The target was a TonB family protein from Nitrospirota: MEDDDVDMLPEVHVHGLRLHAGQQRRPIPLRMPLPTIPPSLRGEPLDAWMRVRFLVKATGEATMVVLEPTDHRELTLAAVDVLERWTFLPQMDGDTPVDGELTVKIHFRTP

The starting binder was a nanobody, numbered sequentially along its chain: DVQLQASGGGSVQAGGSLRLSCVASQNTSIFDEMGWYRQVPGSQRERVALIPGDLGLYAGSVEGRFTISRDNAKNSIYLQMNNLKPEDSAVYYCRAISTSVYWGQGTQVTVSS

Predicted complex (target, then binder):
Amino acid sequence: MEDDDVDMLPEVHVHGLRLHAGQQRRPIPLRMPLPTIPPSLRGEPLDAWMRVRFLVKATGEATMVVLEPTDHRELTLAAVDVLERWTFLPQMDGDTPVDGELTVKIHFRTP
Amino acid sequence: DVQLQASGGGSVQAGGSLRLSCVASQNTSIFDEMGWYRQVPGSQRERVALIPGDLGLYAGSVEGRFTISRDNAKNSIYLQMNNLKPEDSAVYYCRAISTSVYWGQGTQVTVSS
Repeated sequence: MEDDDVDMLPEVHVHGLRLHAGQQRRPIPLRMPLPTIPPSLRGEPLDAWMRVRFLVKATGEATMVVLEPTDHRELTLAAVDVLERWTFLPQMDGDTPVDGELTVKIHFRTP
Repeated sequence: DVQLQASGGGSVQAGGSLRLSCVASQNTSIFDEMGWYRQVPGSQRERVALIPGDLGLYAGSVEGRFTISRDNAKNSIYLQMNNLKPEDSAVYYCRAISTSVYWGQGTQVTVSS
């Protein structure tokens, strides 16, 4: 059941979600909708990336920060609109939730 | 402790211009991102403009009319608002983010027909 339409979907990869061994567990995304590539950028090869940080409070409340935007302003804005909706489990110190942060790189690549 | 002071609001007629200023109590180079948000009573704050580094990102409703800029020597960011419309009336807040999120007190912008 392989369909050519599925192979043509934009490819978005998130890097930096690996948990580190140690005394504290970093925030874990619960819902992480992925940005879609704007129509104005479709039909051309795309190879762009951005870096974002999520500040996650002990309550789970998160604020998204753009550290390095893409070189396509429209793509960055579309991504920001979606990334602001991510939700997280907070960082833990043992069984106690604490404030923490998570930095990810998002890679946008089309064939 | 970081404090942000927003100023420059006021009343103007539609088509007019205003320039908002946000002065930080500490060196603005410590912030990863600064920006402007606005809020009308009964609604959520909405993003108006962000300036990660020196590159402005704008809400669609203000694209082409508003310009965000940063002057680290004055520990400030600015929002130049041109061709103002009645729907731009709101309390405008500056925000800065480093390891924490900081909000300024609002400055009122009122645009009359």

All structures and binding effects described here were predicted by computation, and none was measured in a laboratory.

The first variant, G53→K/Y58→A in CDR2, was predicted to bind better than the starting design and became the parent. The new lysine brushed the target's L67 and E68, where glycine had made no steady contact. Alanine kept the tyrosine's faint contact with target L77 but not with R73. Elsewhere, binder L50 settled against target V80, while binder E63 lost its salt bridge to R73. The gain could not be assigned to either edit alone.

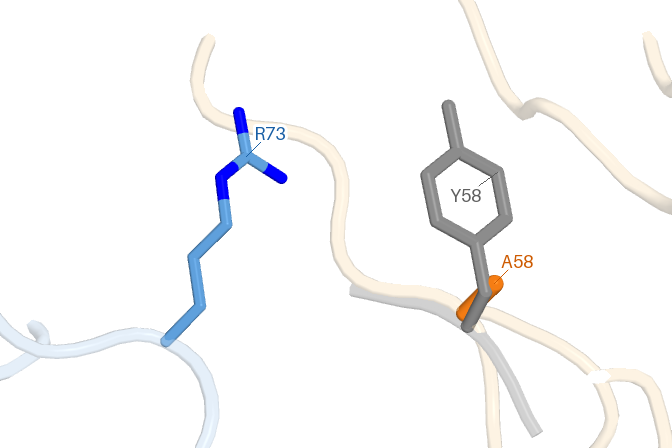
Y58→A near target R73, with the old side chain in gray, the new one in orange and the target in blue. Only one of the repeated predictions is pictured each time, with dashes for its possible hydrogen bonds; the description keeps to bonds found in a majority of the models.

E33→T/L55→K/S98→T/S100→N was strongly disfavored by the calculation, which could not place the variant reliably on the target. In the parent, E33 in CDR1 had rested against target V65 and hydrogen-bonded to the backbone of V66, while L55 in CDR2 lay against target P69. The CDR3 serines had contributed little contact. Threonine may have been too short for the backbone bond, and lysine put a charge on a nonpolar contact, but the causes could not be separated.

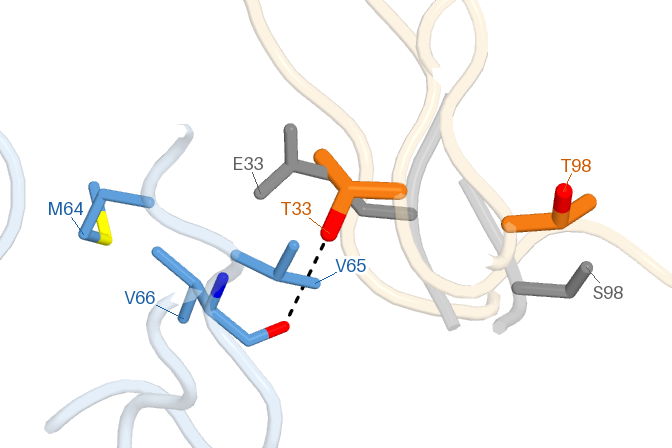
E33→T and S98→T, with target M64, V65 and V66.

L55→Y alone was predicted to bind about as well as the parent and was not kept. Tyrosine preserved the contact with target P69 and added a hydrogen bond to the backbone of R73. The position evidently had room for an aromatic ring, but the extra bond brought no net benefit, perhaps because it only replaced bonds to water.

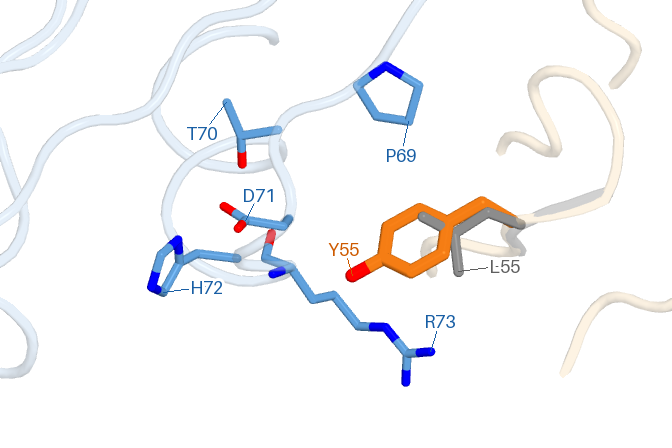
L55→Y beside target P69 through R73.

K53→R/A58→V/S98→G/V101→T was computed to be highly unfavorable, and no dependable complex emerged. Binder positions 53, 58 and 98 had only skimmed the target, whereas V101 in CDR3 had sat firmly against target T63. Threonine resembles valine in shape but trades a methyl group for a hydroxyl, which could have weakened that contact. A glycine could also have loosened CDR3.

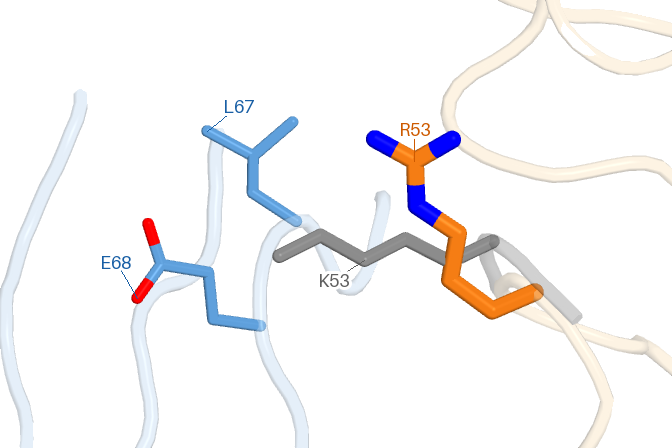
K53→R, with target L67 and E68.

The single CDR2 edit P52→V was predicted to bind better and was carried forward. Valine lay against target V66 and P69, just as proline had, and binder L50 eased away from V80. The contacts therefore did not explain the gain. Valine may have fitted this nonpolar patch more closely, or freed the loop from proline's backbone constraint.

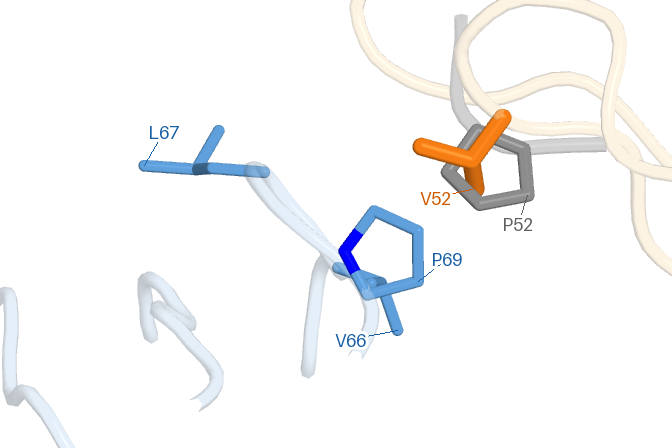
P52→V, with target V66, L67 and P69.

For D32→L/E33→Q/L50→E/I97→L, the prediction was much worse binding, with no trustworthy placement. In the parent's CDR1, D32 had formed a salt bridge with target R53 and leaned on L67, while E33 bonded to the V66 backbone. Binder L50 had grazed target V80, and I97 in CDR3 had pressed against V65. The edits changed both charge and shape around a largely nonpolar surface, and none could be blamed individually.

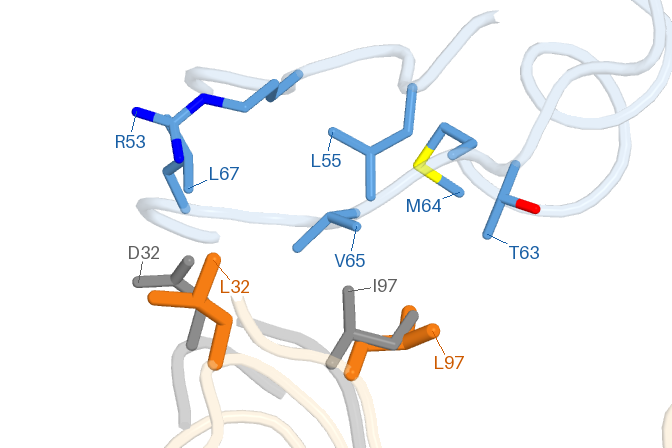
D32→L and I97→L, with target R53, L55, T63 through V65, and L67.

I97→E by itself was strongly disfavored, again leaving the binding mode unresolved. Isoleucine had supplied a hydrophobic partner for V65 on the target's strand. A carboxylate is costly to strip of water, and valine offers it no compensating bond, so the result suggested that position 97 needed a nonpolar side chain.

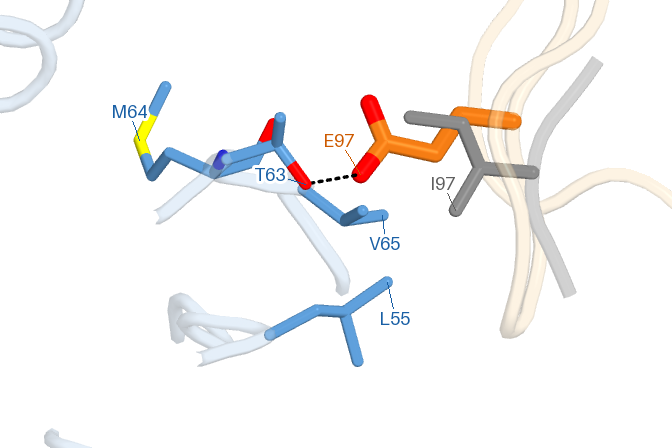
I97→E, with target L55, T63, M64 and V65.

E33→D/L50→F/S98→E/V101→T was predicted to bind far worse. Aspartate, one carbon shorter than glutamate, lost the hydrogen bond to the target's V66 backbone and only skimmed the strand. T101 gave up the contact with target T63, and E98 approached target R53 without forming a salt bridge. Phenylalanine at 50 did make firmer contact with target V80, but any benefit was outweighed, plausibly by the losses along the strand.

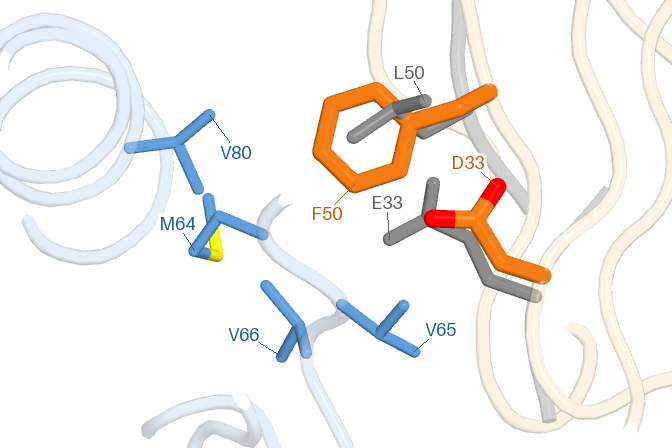
E33→D and L50→F, with target M64, V65, V66 and V80.

The calculation favored E33→Q/T99→V, which became the parent. Glutamine retained the hydrogen bond to the target's V66 backbone and lay closely against V65. It has glutamate's reach without the charge, and its amide can both donate and accept hydrogen bonds, which suits an exposed strand edge. Position 99 in CDR3 made only glancing contact with target L55 before and after, so Q33 seemed the likelier contributor, although it was not tested alone.

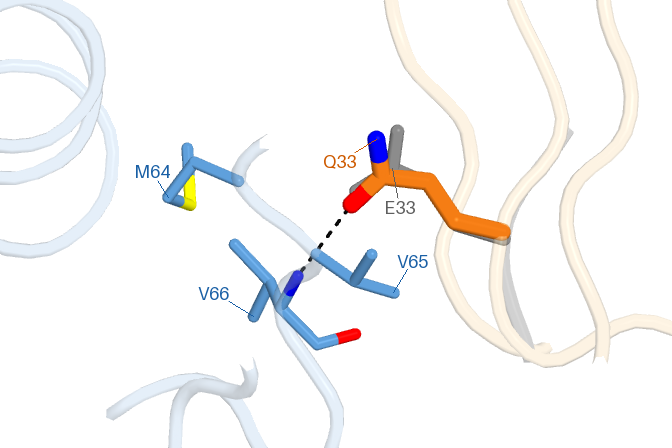
E33→Q beside target M64, V65 and V66.

D32→R/L55→G was computed to be very unfavorable. The salt bridge with target R53 gave way to two positive charges close together. Glycine at binder position 55 also surrendered the leucine's contacts with target P69 and R73. New contacts appeared, from binder Q33 to the M64 backbone, K53 to E68 and L57 to L77, but apparently could not offset the repulsion, the lost packing or both.

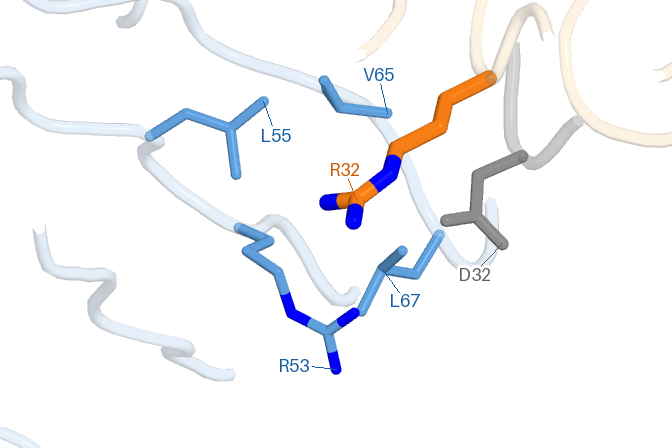
D32→R, with target R53, L55, V65 and L67.

With D32→S/G56→T/R95→F/S98→Q, predicted binding fell sharply and the model found no convincing arrangement. Serine could not reproduce the aspartate's salt bridge to target R53 and offered little surface to L67. The other replaced residues had made only light contacts: G56 with target R73, R95 with T63 and M64, and S98 with R53 and L55. Their substitutions might instead have disturbed the shapes of CDR2 and CDR3.

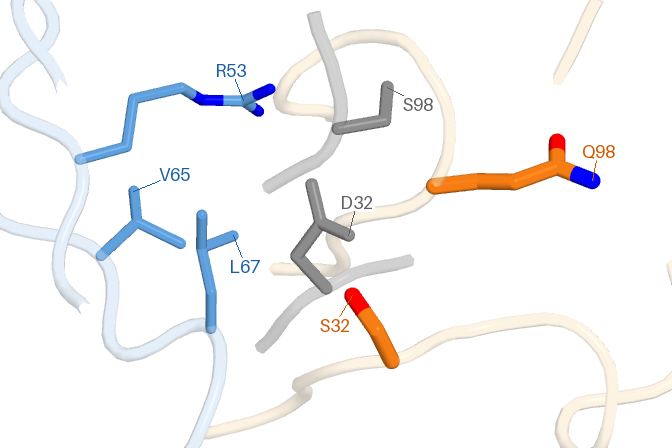
D32→S and S98→Q, with target R53, V65 and L67.

D32→L/V99→T was computed to be roughly neutral, and the parent stayed. Leucine lost the salt bridge to target R53 but nestled against both V65 and L67. Position 99 still only brushed target L55. Hydrophobic contact seemed able to stand in for the ion pair, though the two edits could have masked each other.

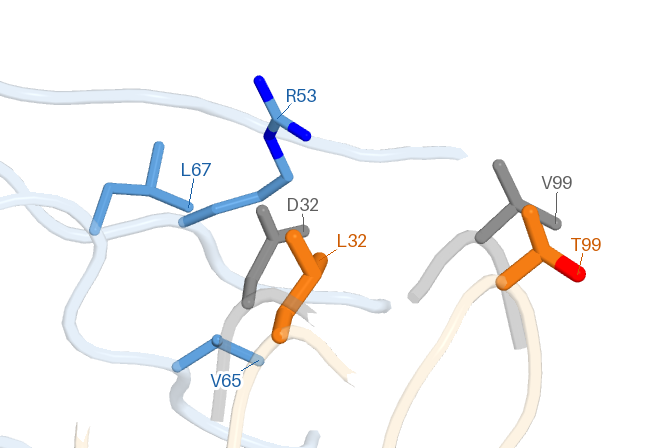
D32→L and V99→T, with target R53, V65 and L67.

D32→Y/Q33→V/I97→F/S98→Y was predicted to bind worse, and in a different orientation. Y32 moved to target P69, and Y98 lay against V66 and P69. V33 touched target V66, but its side chain could not make glutamine's hydrogen bond. F97 left target V65 for M64, V80 and E84, while its backbone bonded to that of V66. The three new rings may have been too bulky for the original fit, and their new contacts did not make up for leaving it.

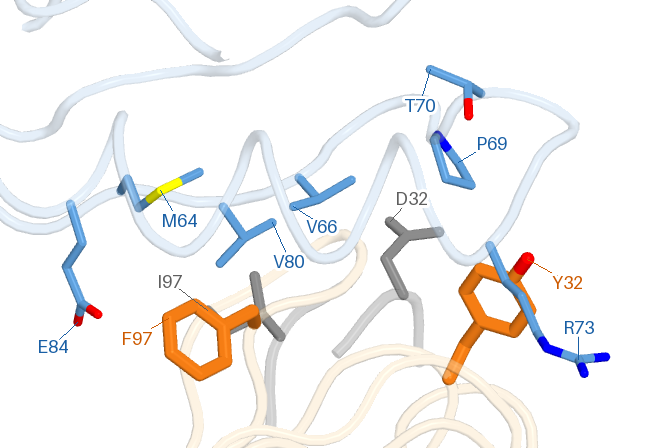
I97→F and D32→Y, with the old binder laid onto the new pose and target residues including M64, V66, P69, V80 and E84.

D32→L on its own left predicted binding essentially unchanged and was not adopted. Leucine again covered target V65 and L67, and the backbone of binder G56 gained a hydrogen bond to target R73. This isolated edit indicated that the salt bridge to R53 was replaceable. It also implied that V99→T had mattered little in the earlier pairing.

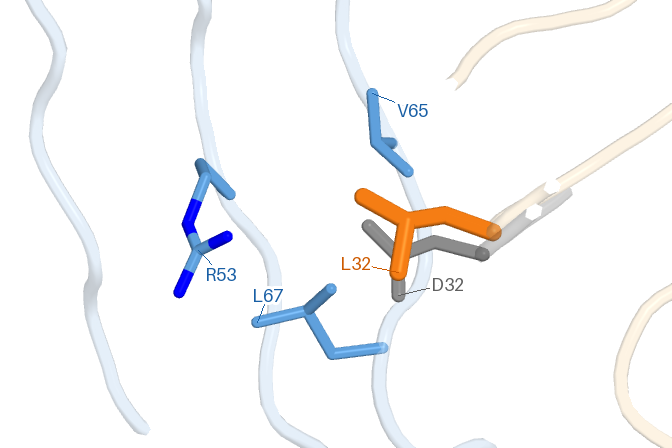
D32→L, with target R53, V65 and L67.

T28→I/D32→L/K53→G/R95→Q was computed to be favorable and became the parent. L32 made its familiar contacts with target V65 and L67, and binder Q33 added a hydrogen bond to the M64 backbone. Returning position 53 to glycine removed a salt bridge that the lysine had by then formed with target E68. Position 28 in CDR1 had no steady target contact either way, and Q95 only grazed T63. Since D32→L alone had been neutral, the gain presumably involved the other edits, perhaps by letting Q33 sit better against the strand.

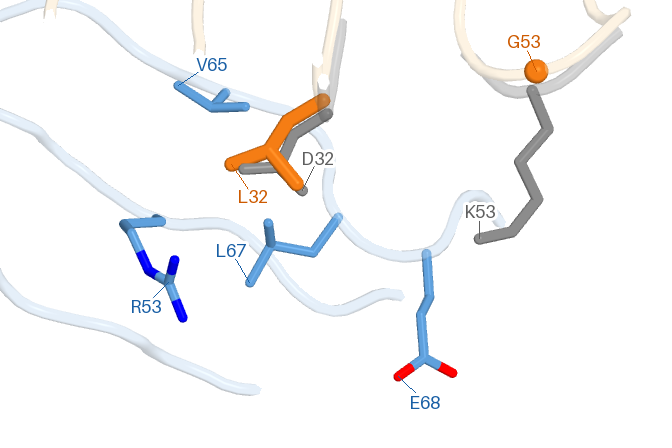
D32→L and K53→G, with target R53, V65, L67 and E68.

The calculation strongly disfavored L57→Q/A59→F in CDR2 and produced no reliable complex. L57 had lain across R73, T76 and L77 on the target's helix, while A59 had just reached L77. A polar amide was probably a poor substitute for leucine on that surface, and phenylalanine may have crowded it. Either edit could have been responsible.

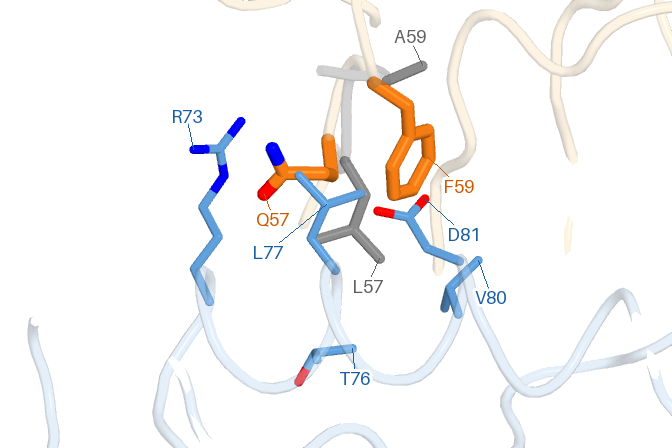
L57→Q and A59→F, with the variant laid onto the earlier design's pose beside target R73, T76, L77, V80 and D81.

G56→R/A58→G/S98→F/V99→I was predicted to bind much worse, although contacts at the edited sites changed little. R56 kept the backbone hydrogen bond to target R73, G58 and I99 remained peripheral, and F98 made no steady contact. Elsewhere, binder L32 lost target L67 and binder E63 lost its salt bridge to R73, while binder L50 and L55 gained contacts with V80 and T76. Moving glycines within CDR2 may have reshaped the loop and shifted the interface.

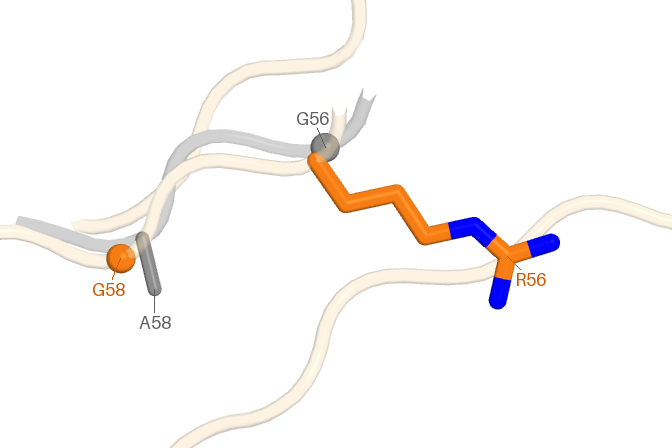
G56→R and A58→G, with no target residue close enough to be drawn.

L55→V/A58→N was computed to be unfavorable. The shorter valine lost the leucine's contacts with target P69 and R73, while asparagine skimmed R73 and L77 much as alanine had. Taken with the tolerated tyrosine and the disfavored glycine-containing variant, this suggested that binder position 55 needed reach as well as hydrophobicity.

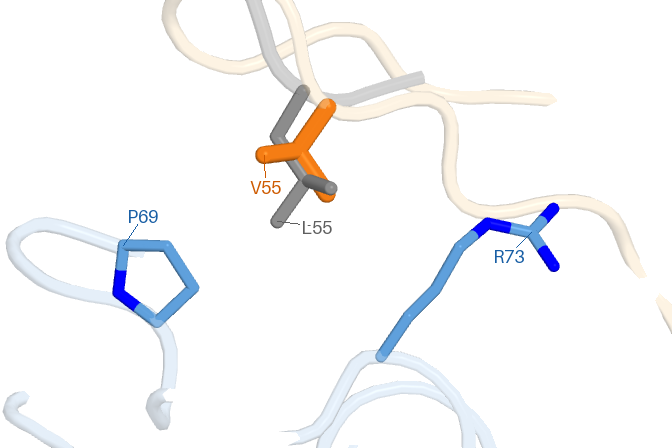
L55→V, with target P69 and R73.

The best design overall was thus the parent established by T28→I/D32→L/K53→G/R95→Q. It differed from the start by T28→I/D32→L/E33→Q/P52→V/Y58→A/R95→Q/T99→V and was predicted to bind far better, with a confidently modelled interface.

Its sequence was: DVQLQASGGGSVQAGGSLRLSCVASQNISIFLQMGWYRQVPGSQRERVALIVGDLGLAAGSVEGRFTISRDNAKNSIYLQMNNLKPEDSAVYYCQAISVSVYWGQGTQVTVSS

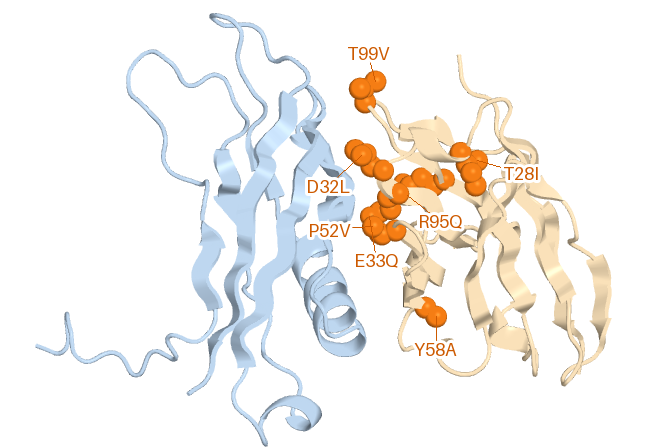
The whole final complex, with the target in pale blue, the binder in pale orange and the side chains that differ from the start as orange spheres.

Along the target's strand from T63 to L67, the predictions favored nonpolar side chains surrounding a polar one that could reach the backbone. Binder I97 and V101 covered V65 and T63, V52 covered V66, and Q33 hydrogen-bonded to the M64 and V66 backbone. Position 32 accepted either leucine against V65 and L67 or aspartate paired with target R53.

On the neighboring loop and helix, the favored design placed a long hydrophobic residue at 55 against target P69 and R73, and leucine at 57 across R73, T76 and L77. Binder G56 bonded to R73 through its backbone. The framework supplied complementary charges, with R47 pairing with target D81 and E84 while resting on V80, and E63 pairing with R73, although neither was tested by an edit.

The clearest thing to avoid was a negative charge at 97. On the weaker evidence of combined edits, the predictions also disfavored a positive charge at 32, shorter side chains at 33 or 55, polar replacements at 57 or 101, and several new aromatic rings across CDR1 and CDR3.